Our target was bacterial peptide deformylase, the enzyme that removes the formyl group from newly made proteins. The site was a patch of short helical stretches and loops, including the strand of residues near the start of the chain.

The target sequence was: MSVILPVAQRGEEILKIKAAAVAHGEFNSEWLLQLASAMHATMLERNGVGIAAPQVYISKRVIIVASRANPRYPDAPEMDPVVMVNPEVLEFSQETCFGEEGCLSVPNERGEVERAQAVKVRYHTLQGEVVETNFEGFPARIVQHEVDHLDGVLFVDRLSA

The starting minibinder, 65 residues long, was: NLKELEKILKLQLMIFFPELSSKEIKELVKKFKEVGGTEEDLKKFVSSLDYEIMSKFVEKLKKIR

Here is the predicted structure of the unmutated complex.
């Protein structure tokens, strides 16, 4: 039985603060595993391609990146879902691209946002294994979007005037 | 809805108070409901995300026996 969580909406304080890191002793903890499972289910229920823990009222640095075609993003390229704990973008490509973004926390707005075309990310798995990997295109956009949530930044804060 | 907000409260209690057992957390949530916690009240509480506020809440509910 999937646990679906409420999604915080633009204007709520939780979306404006910097999320705390998951302590190394908390890998594989009951709360971390339950959080990740609930985030994933919530994202799928809402046809999301990513989600950050602050969006479900948990101010911890946990995100899910899961590009997949769905009604909200019919052209999204397929990838296996990735749960990232304490993600860090180590490198941003100099090349950028504009792309349309929406957010589960900003349900009536979409906009064009400039993002790096590619990123190098370091993160921990739920089990605490350190991973470094590269993302390009739409998955890279999702990573940058979700990491912004961890720093209290919404895509609407990045819209060009 | 109230059911979804209760799940958030349980997660927050687990995070802020790792010393509490699952049974103790369930009891604290039950006590919140017994003191007339509405959906709006719970929403305000979980949205605060302040350890000090959560600590006062937990201490207050423990005294309700």
């Amino acid at each position: 039985m999937s646990v679906i969580l409420p999604v915080a909406q633009r204007g709520e304080e939780i979306l404006k603060i910097k999320a705390a890191a998951v302590a190394h002793g908390e890998f594989n903890s009951e709360w971390l595993l339950q959080l990740a499972s609930a985030m994933h289910a919530t994202m799928l229920e809402r046809n999301g391609v990513g989600i950050a823990a602050p969006q479900v009222y948990i101010s911890k640095r946990v995100i899910i990146v899961a590009s997949r075609a769905n009604p909200r993003y019919p052209d999204a390229p397929e990838m296996d879902p990735v749960v990232m704990v304490n993600p860090e973008v180590l490198e941003f490509s100099q090349e950028t691209c504009f792309g349309e973004e929406g957010c589960l926390s900003v349900p009536n707005e979409r906009g064009e946002v400039e993002r790096a075309q590619a990123v190098k990310v370091r993160y921990h798995t739920l089990q605490g294994e350190v991973v470094e990997t590269n993302f390009e295109g739409f998955p890279a956009r999702i990573v940058q979007h979700e990491v912004d949530h961890l720093d209290g930044v919404l895509f609407v804060d990045r819209l060009s005037a | 809805n109230l059911k979804e907000l209760e799940k958030i409260l349980k997660l927050q209690l687990m995070i802020f108070f790792p010393e509490l057992s699952s049974k103790e957390i369930k009891e604290l949530v039950k006590k919140f409901k017994e003191v007339g916690g509405t959906e709006e009240d719970l929403k305000k509480f979980v949205s605060s995300l302040d350890y000090e506020i959560m600590s006062k809440f937990v201490e207050k509910l423990k005294k309700i026996r």

Nothing here was measured: the structures and binding effects were all computed. Each design was built from the best one so far, the reference, and compared with it. Mutations were always in the binder.

We began with Ile15 to Lys, in the binder's first helix, where isoleucine lay against the target's Trp31 and Ile58. The mutant was predicted to bind less avidly than the reference. It had no reliable placement on the target, perhaps because a charged side chain suited those greasy neighbours poorly.

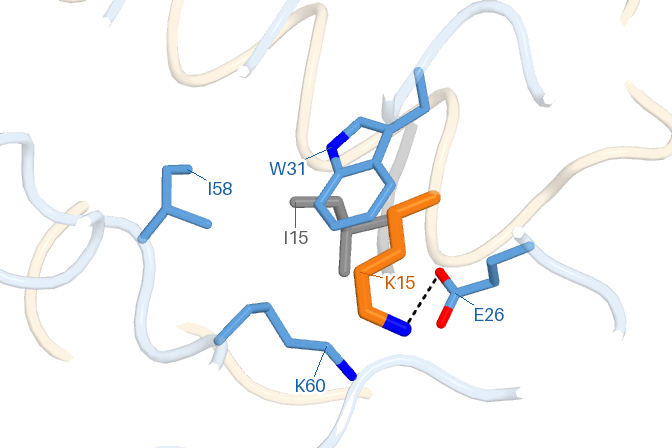
Ile15 to Lys, with the old side chain gray, the new one orange, and target residues, including Trp31 and Ile58, blue. Only one of the repeated predictions is pictured each time, with dashes for its possible hydrogen bonds; the description keeps to bonds found in a majority of the models.

Next came Glu4 to Ile with Met14 to His. The glutamate had touched the target's Pro6, and the methionine its Glu30, Trp31 and Gln34. With both engineered in, the binder was expected to be a far looser partner. Its position became uncertain, and neither mutation could be blamed separately.

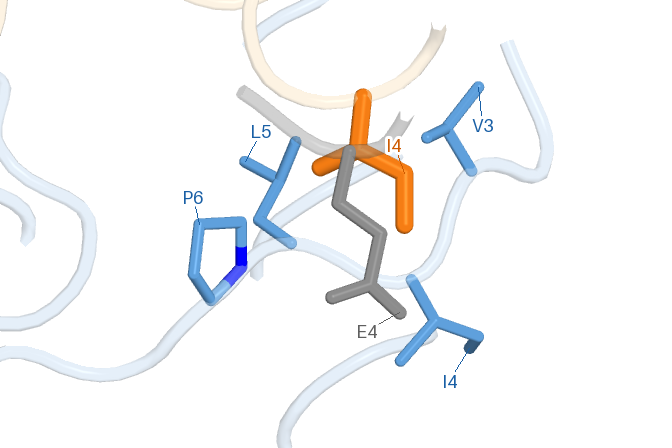
Glu4 to Ile, near target residues Val3 through Pro6.

In a binder loop, we changed Leu49 to Phe. Leucine had rested on the target's Ile14 and Tyr57. In predicted binding, the advantage went to the reference. No dependable arrangement emerged; the ring may have been too bulky there.

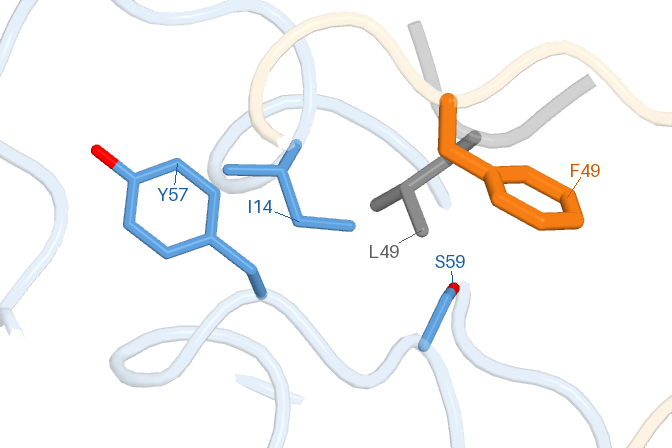
Leu49 to Phe, laid onto the earlier design's pose, with target Ile14, Tyr57 and Ser59.

Gln12 to Ser replaced a side chain that hydrogen-bonded to the backbone of the target's Tyr57. Computed binding worsened. The binding mode was left unclear, but serine was probably too short to reach that backbone.

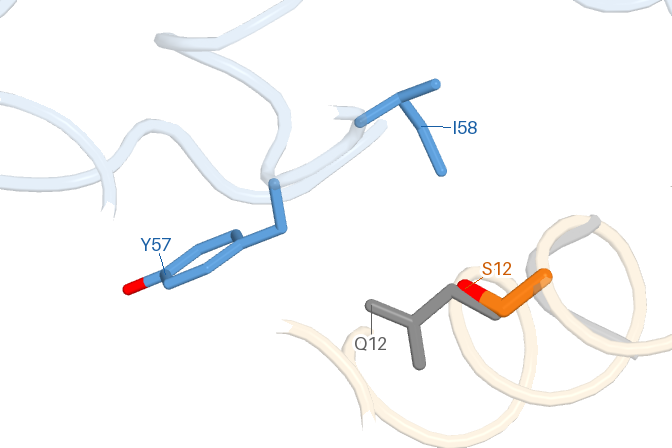
Gln12 to Ser, beside target Tyr57 and Ile58.

We then paired Leu11 to Glu with Lys43 to Phe. Leucine had brushed the target's Leu5, Trp31, Gln34, Leu35 and Ile58, while lysine, in the third helix, lay along Tyr57 and hydrogen-bonded to it. This variant was modelled as much the weaker binder. It could not be placed with confidence. A charge in a largely hydrophobic patch, a lost hydrogen bond, or both might have been responsible.

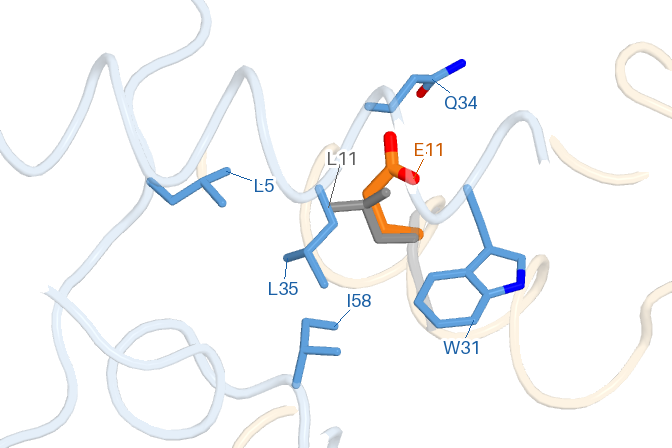
Leu11 to Glu, laid onto the earlier design's pose, with target Leu5, Trp31, Leu35 and Ile58.

Leu49 to Asn returned to the loop residue touching the target's Ile14 and Tyr57. It improved predicted binding and became the reference. Asparagine kept only the Ile14 contact, so extra packing was not the explanation. Given the phenylalanine result, this position seemed to prefer something compact and polar.

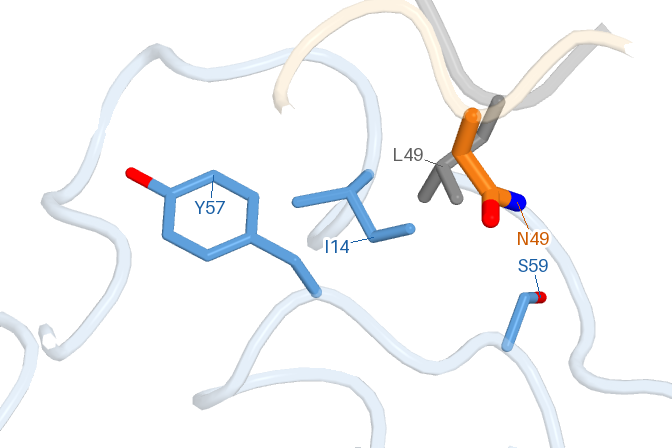
Leu49 to Asn, with target Ile14, Tyr57 and Ser59.

Then came Glu4 to Gln, where glutamate now met the target's Ile4 and Pro6. The mutant was expected to bind more avidly than the reference, and replaced it. Glutamine kept both contacts and added Leu5, although the binder's Ile8 lost its hold on that residue. A neutral amide may have been easier to lay against this nonpolar stretch.

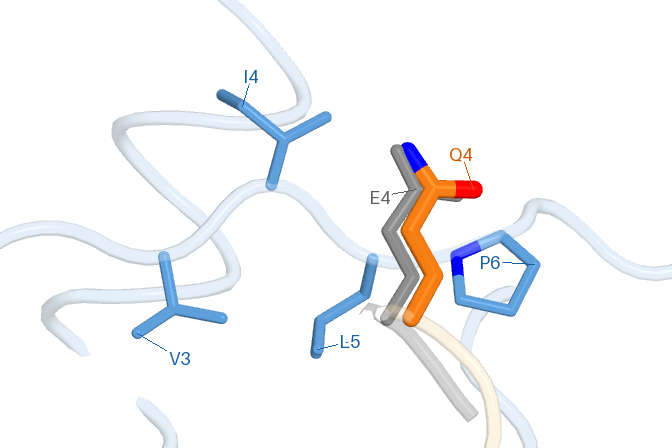
Glu4 to Gln, along target residues Val3 through Pro6.

Lys7 to Ala shortened a side chain that leaned on the target's Val3. The binder was predicted to be an essentially unchanged partner, and the reference stayed. Alanine only grazed Val3 and Leu5, suggesting that the lysine contact had contributed little.

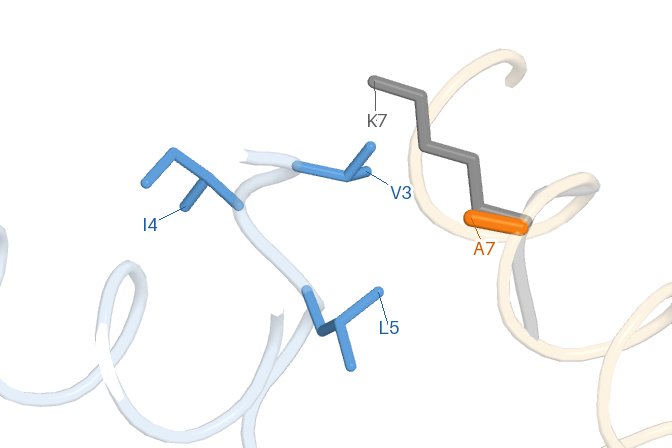
Lys7 to Ala, near target Val3, Ile4 and Leu5.

We next made Met14 to Thr, where methionine spanned the target's Glu30 and Trp31. The computed advantage went to the reference by a wide margin. Threonine reached only Trp31, and the binder's Leu11 lost contact with the target's Leu35. A short, branched side chain apparently could not cover the same surface.

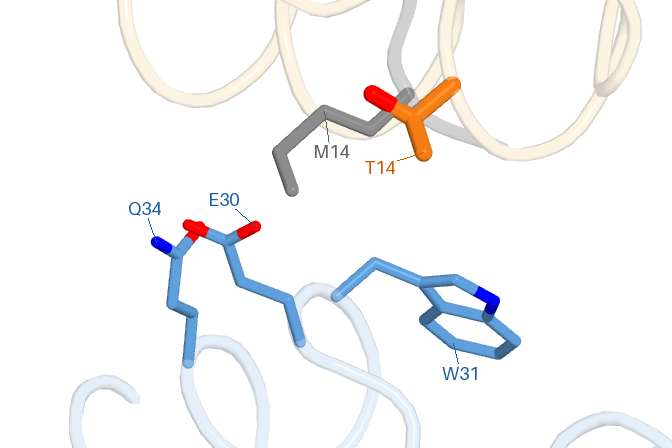
Met14 to Thr, facing target Glu30, Trp31 and Gln34.

Another design combined Lys7 to Ala with Ile8 to Val. Lysine had touched the target's Val3, and isoleucine its Pro6 and Tyr57. Predicted binding improved, and both mutations were carried forward. Valine sat on Leu5 and Pro6, alanine again made only glancing contact, and the binder's Leu11 picked up the target's Gln34. Since alanine alone had been neutral, valine was the likelier contributor, perhaps letting the helix settle more snugly.

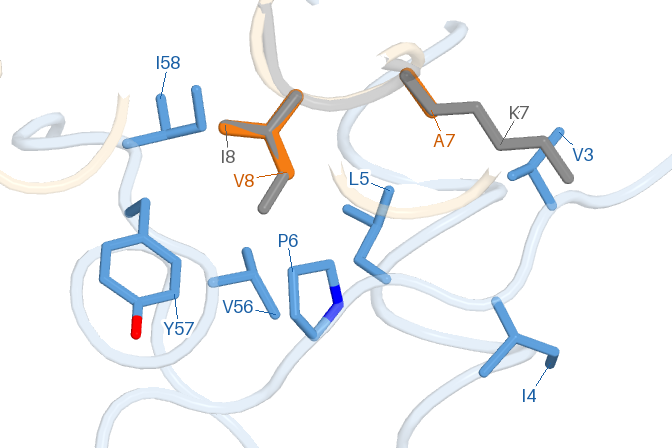
Ile8 to Val and Lys7 to Ala, with target Val3, Leu5, Pro6 and Tyr57.

Val46 to Phe enlarged a third-helix residue that lay against the target's Tyr57. The variant was computed to be the weaker binder. The ring still met Tyr57, and new contacts appeared with the target's Glu13, Ile58 and Ser59. But the binder's Lys43 lost its hydrogen bond to Tyr57, and Val8 and Leu11 each lost a contact. The added bulk may have shifted the interface.

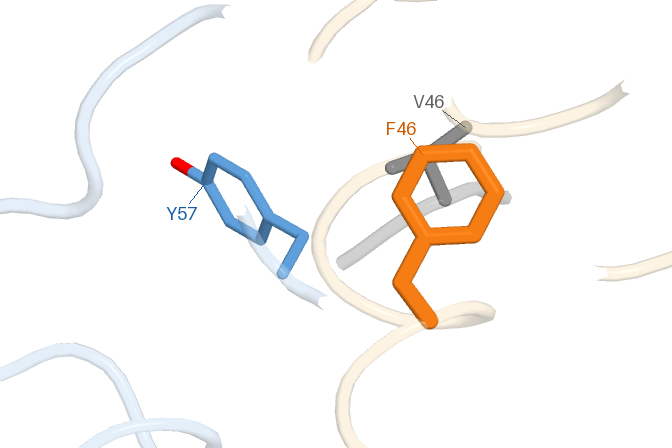
Val46 to Phe, beside target Tyr57.

Phe45 to Leu altered the neighbouring residue, which had no steady contact with the target. It improved modelled binding and gave us a new reference. Leucine made no lasting contact either, so the interface did not explain the gain; packing within the binder was one possibility.

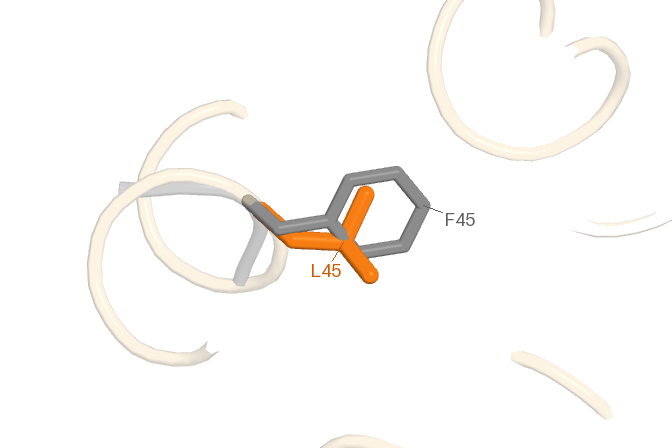
Phe45 to Leu, with no target residue close enough to be drawn.

We then combined Lys43 to Arg with Val46 to Phe. Lysine had packed against and hydrogen-bonded to the target's Tyr57, which valine now only skimmed. The mutant was expected to bind about as well as the reference, so neither mutation was kept. Both new side chains lay on Tyr57. Arginine preserved the hydrogen bond and added one to the backbone of the target's Val7, while the binder's Ser47 bonded to the backbones of target Glu13 and Ile14. These bonds might have offset the ring's cost, though the reference had also changed since phenylalanine was tried alone.

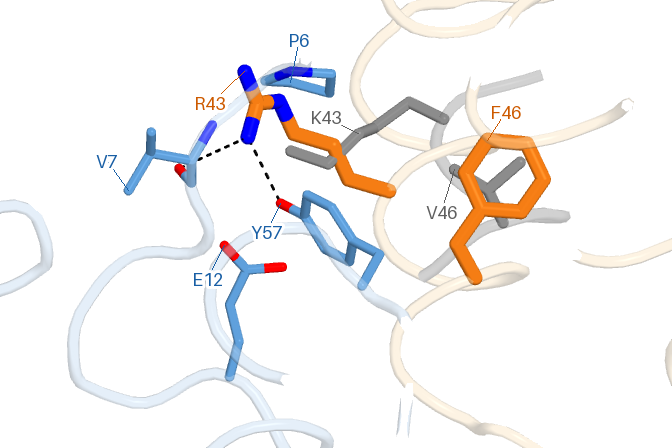
Lys43 to Arg and Val46 to Phe, with target Val7 and Tyr57.

Gln4 to Glu came together with Ile15 to Leu. Glutamine had covered the target's Ile4, Leu5 and Pro6, and isoleucine its Trp31 and Ile58. With both introduced, the binder was predicted to be a looser partner. Glutamate kept those contacts and even formed a salt bridge with the target's Arg46. Leucine traded Ile58 for Lys60, and the binder's Leu11 slipped off Trp31 and Ile58. Disturbed hydrophobic packing, the restored charge, or both could have accounted for the result.

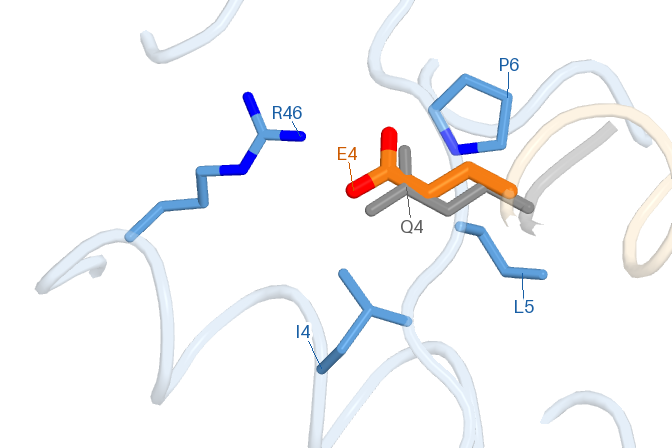
Gln4 to Glu, with target Ile4, Leu5, Pro6 and Arg46.

Leu5 to His changed a binder residue that scarcely reached the target's Pro6. Predicted binding was roughly a tie, and the reference stood. Histidine packed against Pro6, but the binder's Lys43 let go of the target's Tyr57, so gain and loss may have cancelled.

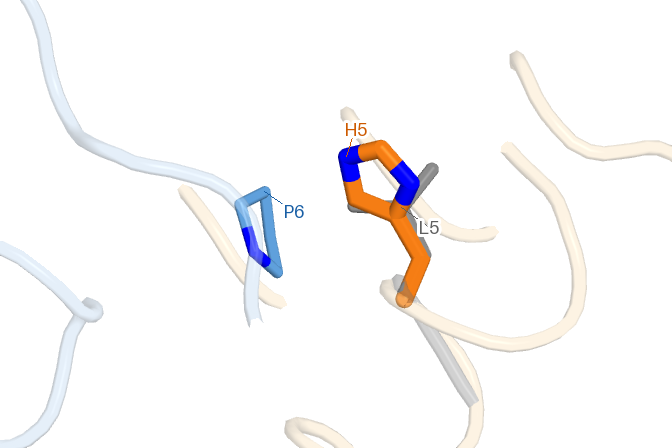
Leu5 to His, next to target Pro6.

Met14 to Tyr put a ring where methionine had contacted the target's Glu30, Trp31 and Gln34. Computed binding worsened. Like threonine, tyrosine held only Trp31, which suggested that methionine's flexibility mattered along with its length.

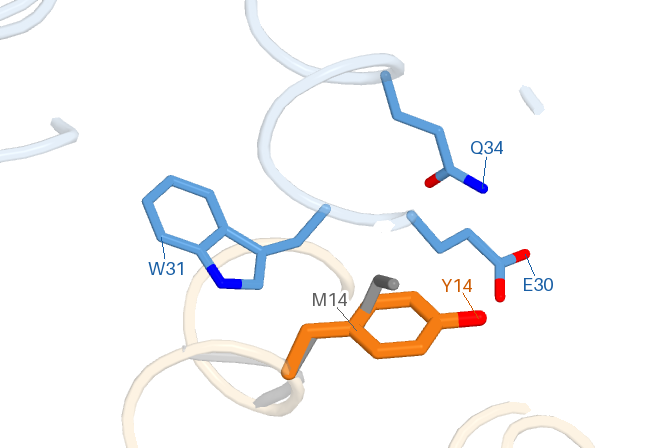
Met14 to Tyr, facing target Glu30, Trp31 and Gln34.

In the second helix, Ser22 to Asn replaced a hydrogen-bond partner of the target's Glu30. The variant was modelled as neither appreciably stronger nor weaker, and serine stayed. Asparagine also bonded to Glu30, so either small polar residue seemed adequate.

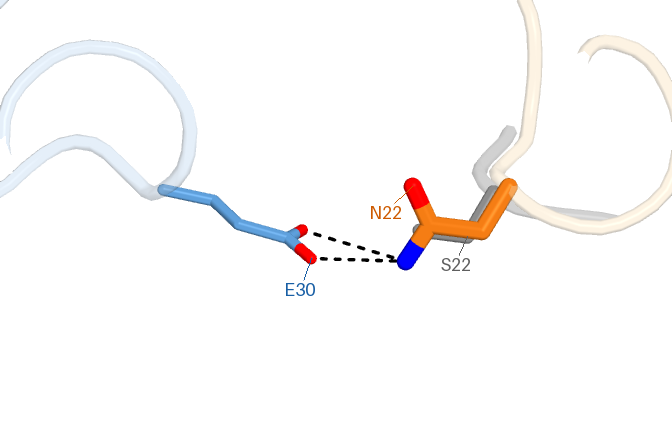
Ser22 to Asn, beside target Glu30.

The best design overall carried Glu4 to Gln, Lys7 to Ala, Ile8 to Val, Phe45 to Leu and Leu49 to Asn. It was predicted to bind far better than the starting design, with a confidently modelled interface.

Its sequence was: NLKQLEAVLKLQLMIFFPELSSKEIKELVKKFKEVGGTEEDLKKLVSSNDYEIMSKFVEKLKKIR

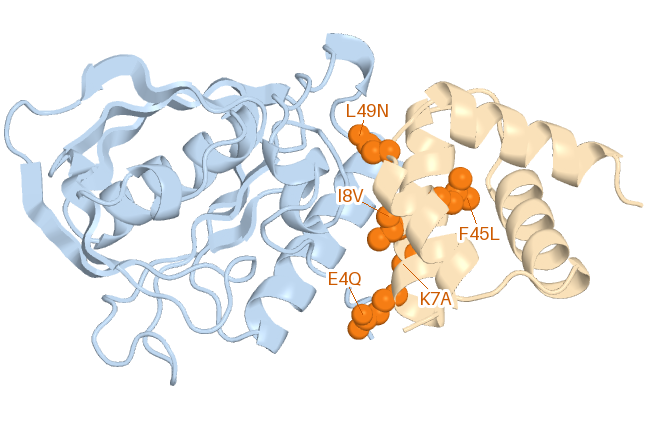
The final complex, with the target pale blue, the binder pale orange, and side chains that differ from the start as orange spheres.

So what did this target want? The predictions favored a hydrophobic face on the binder's first helix, with Leu11, Met14 and Ile15 gathered around the target's Trp31 and reaching Gln34, Leu35 and Ile58 between them. Against the target's Leu5 and Pro6, they favored neutral Gln4 and small Val8, while position 7 needed no more than alanine.

Around that face, they favored polar partners: binder Gln12 for the backbone of the target's Tyr57, Lys43 for that same tyrosine, and serine or asparagine at 22 for the target's Glu30. Compact Asn49 suited the target's Ile14, and Leu45 helped without steady contact.

The predictions argued against lysine at binder position 15, shortening Gln12, replacing Met14 with a stubby or aromatic residue, and phenylalanine at 49 or, on its own, at 46. Glutamate at 11 was also suspect, though tested only in a pair. Above all, they favored preserving the central packing, since new contacts elsewhere did not reliably make up for disturbing it.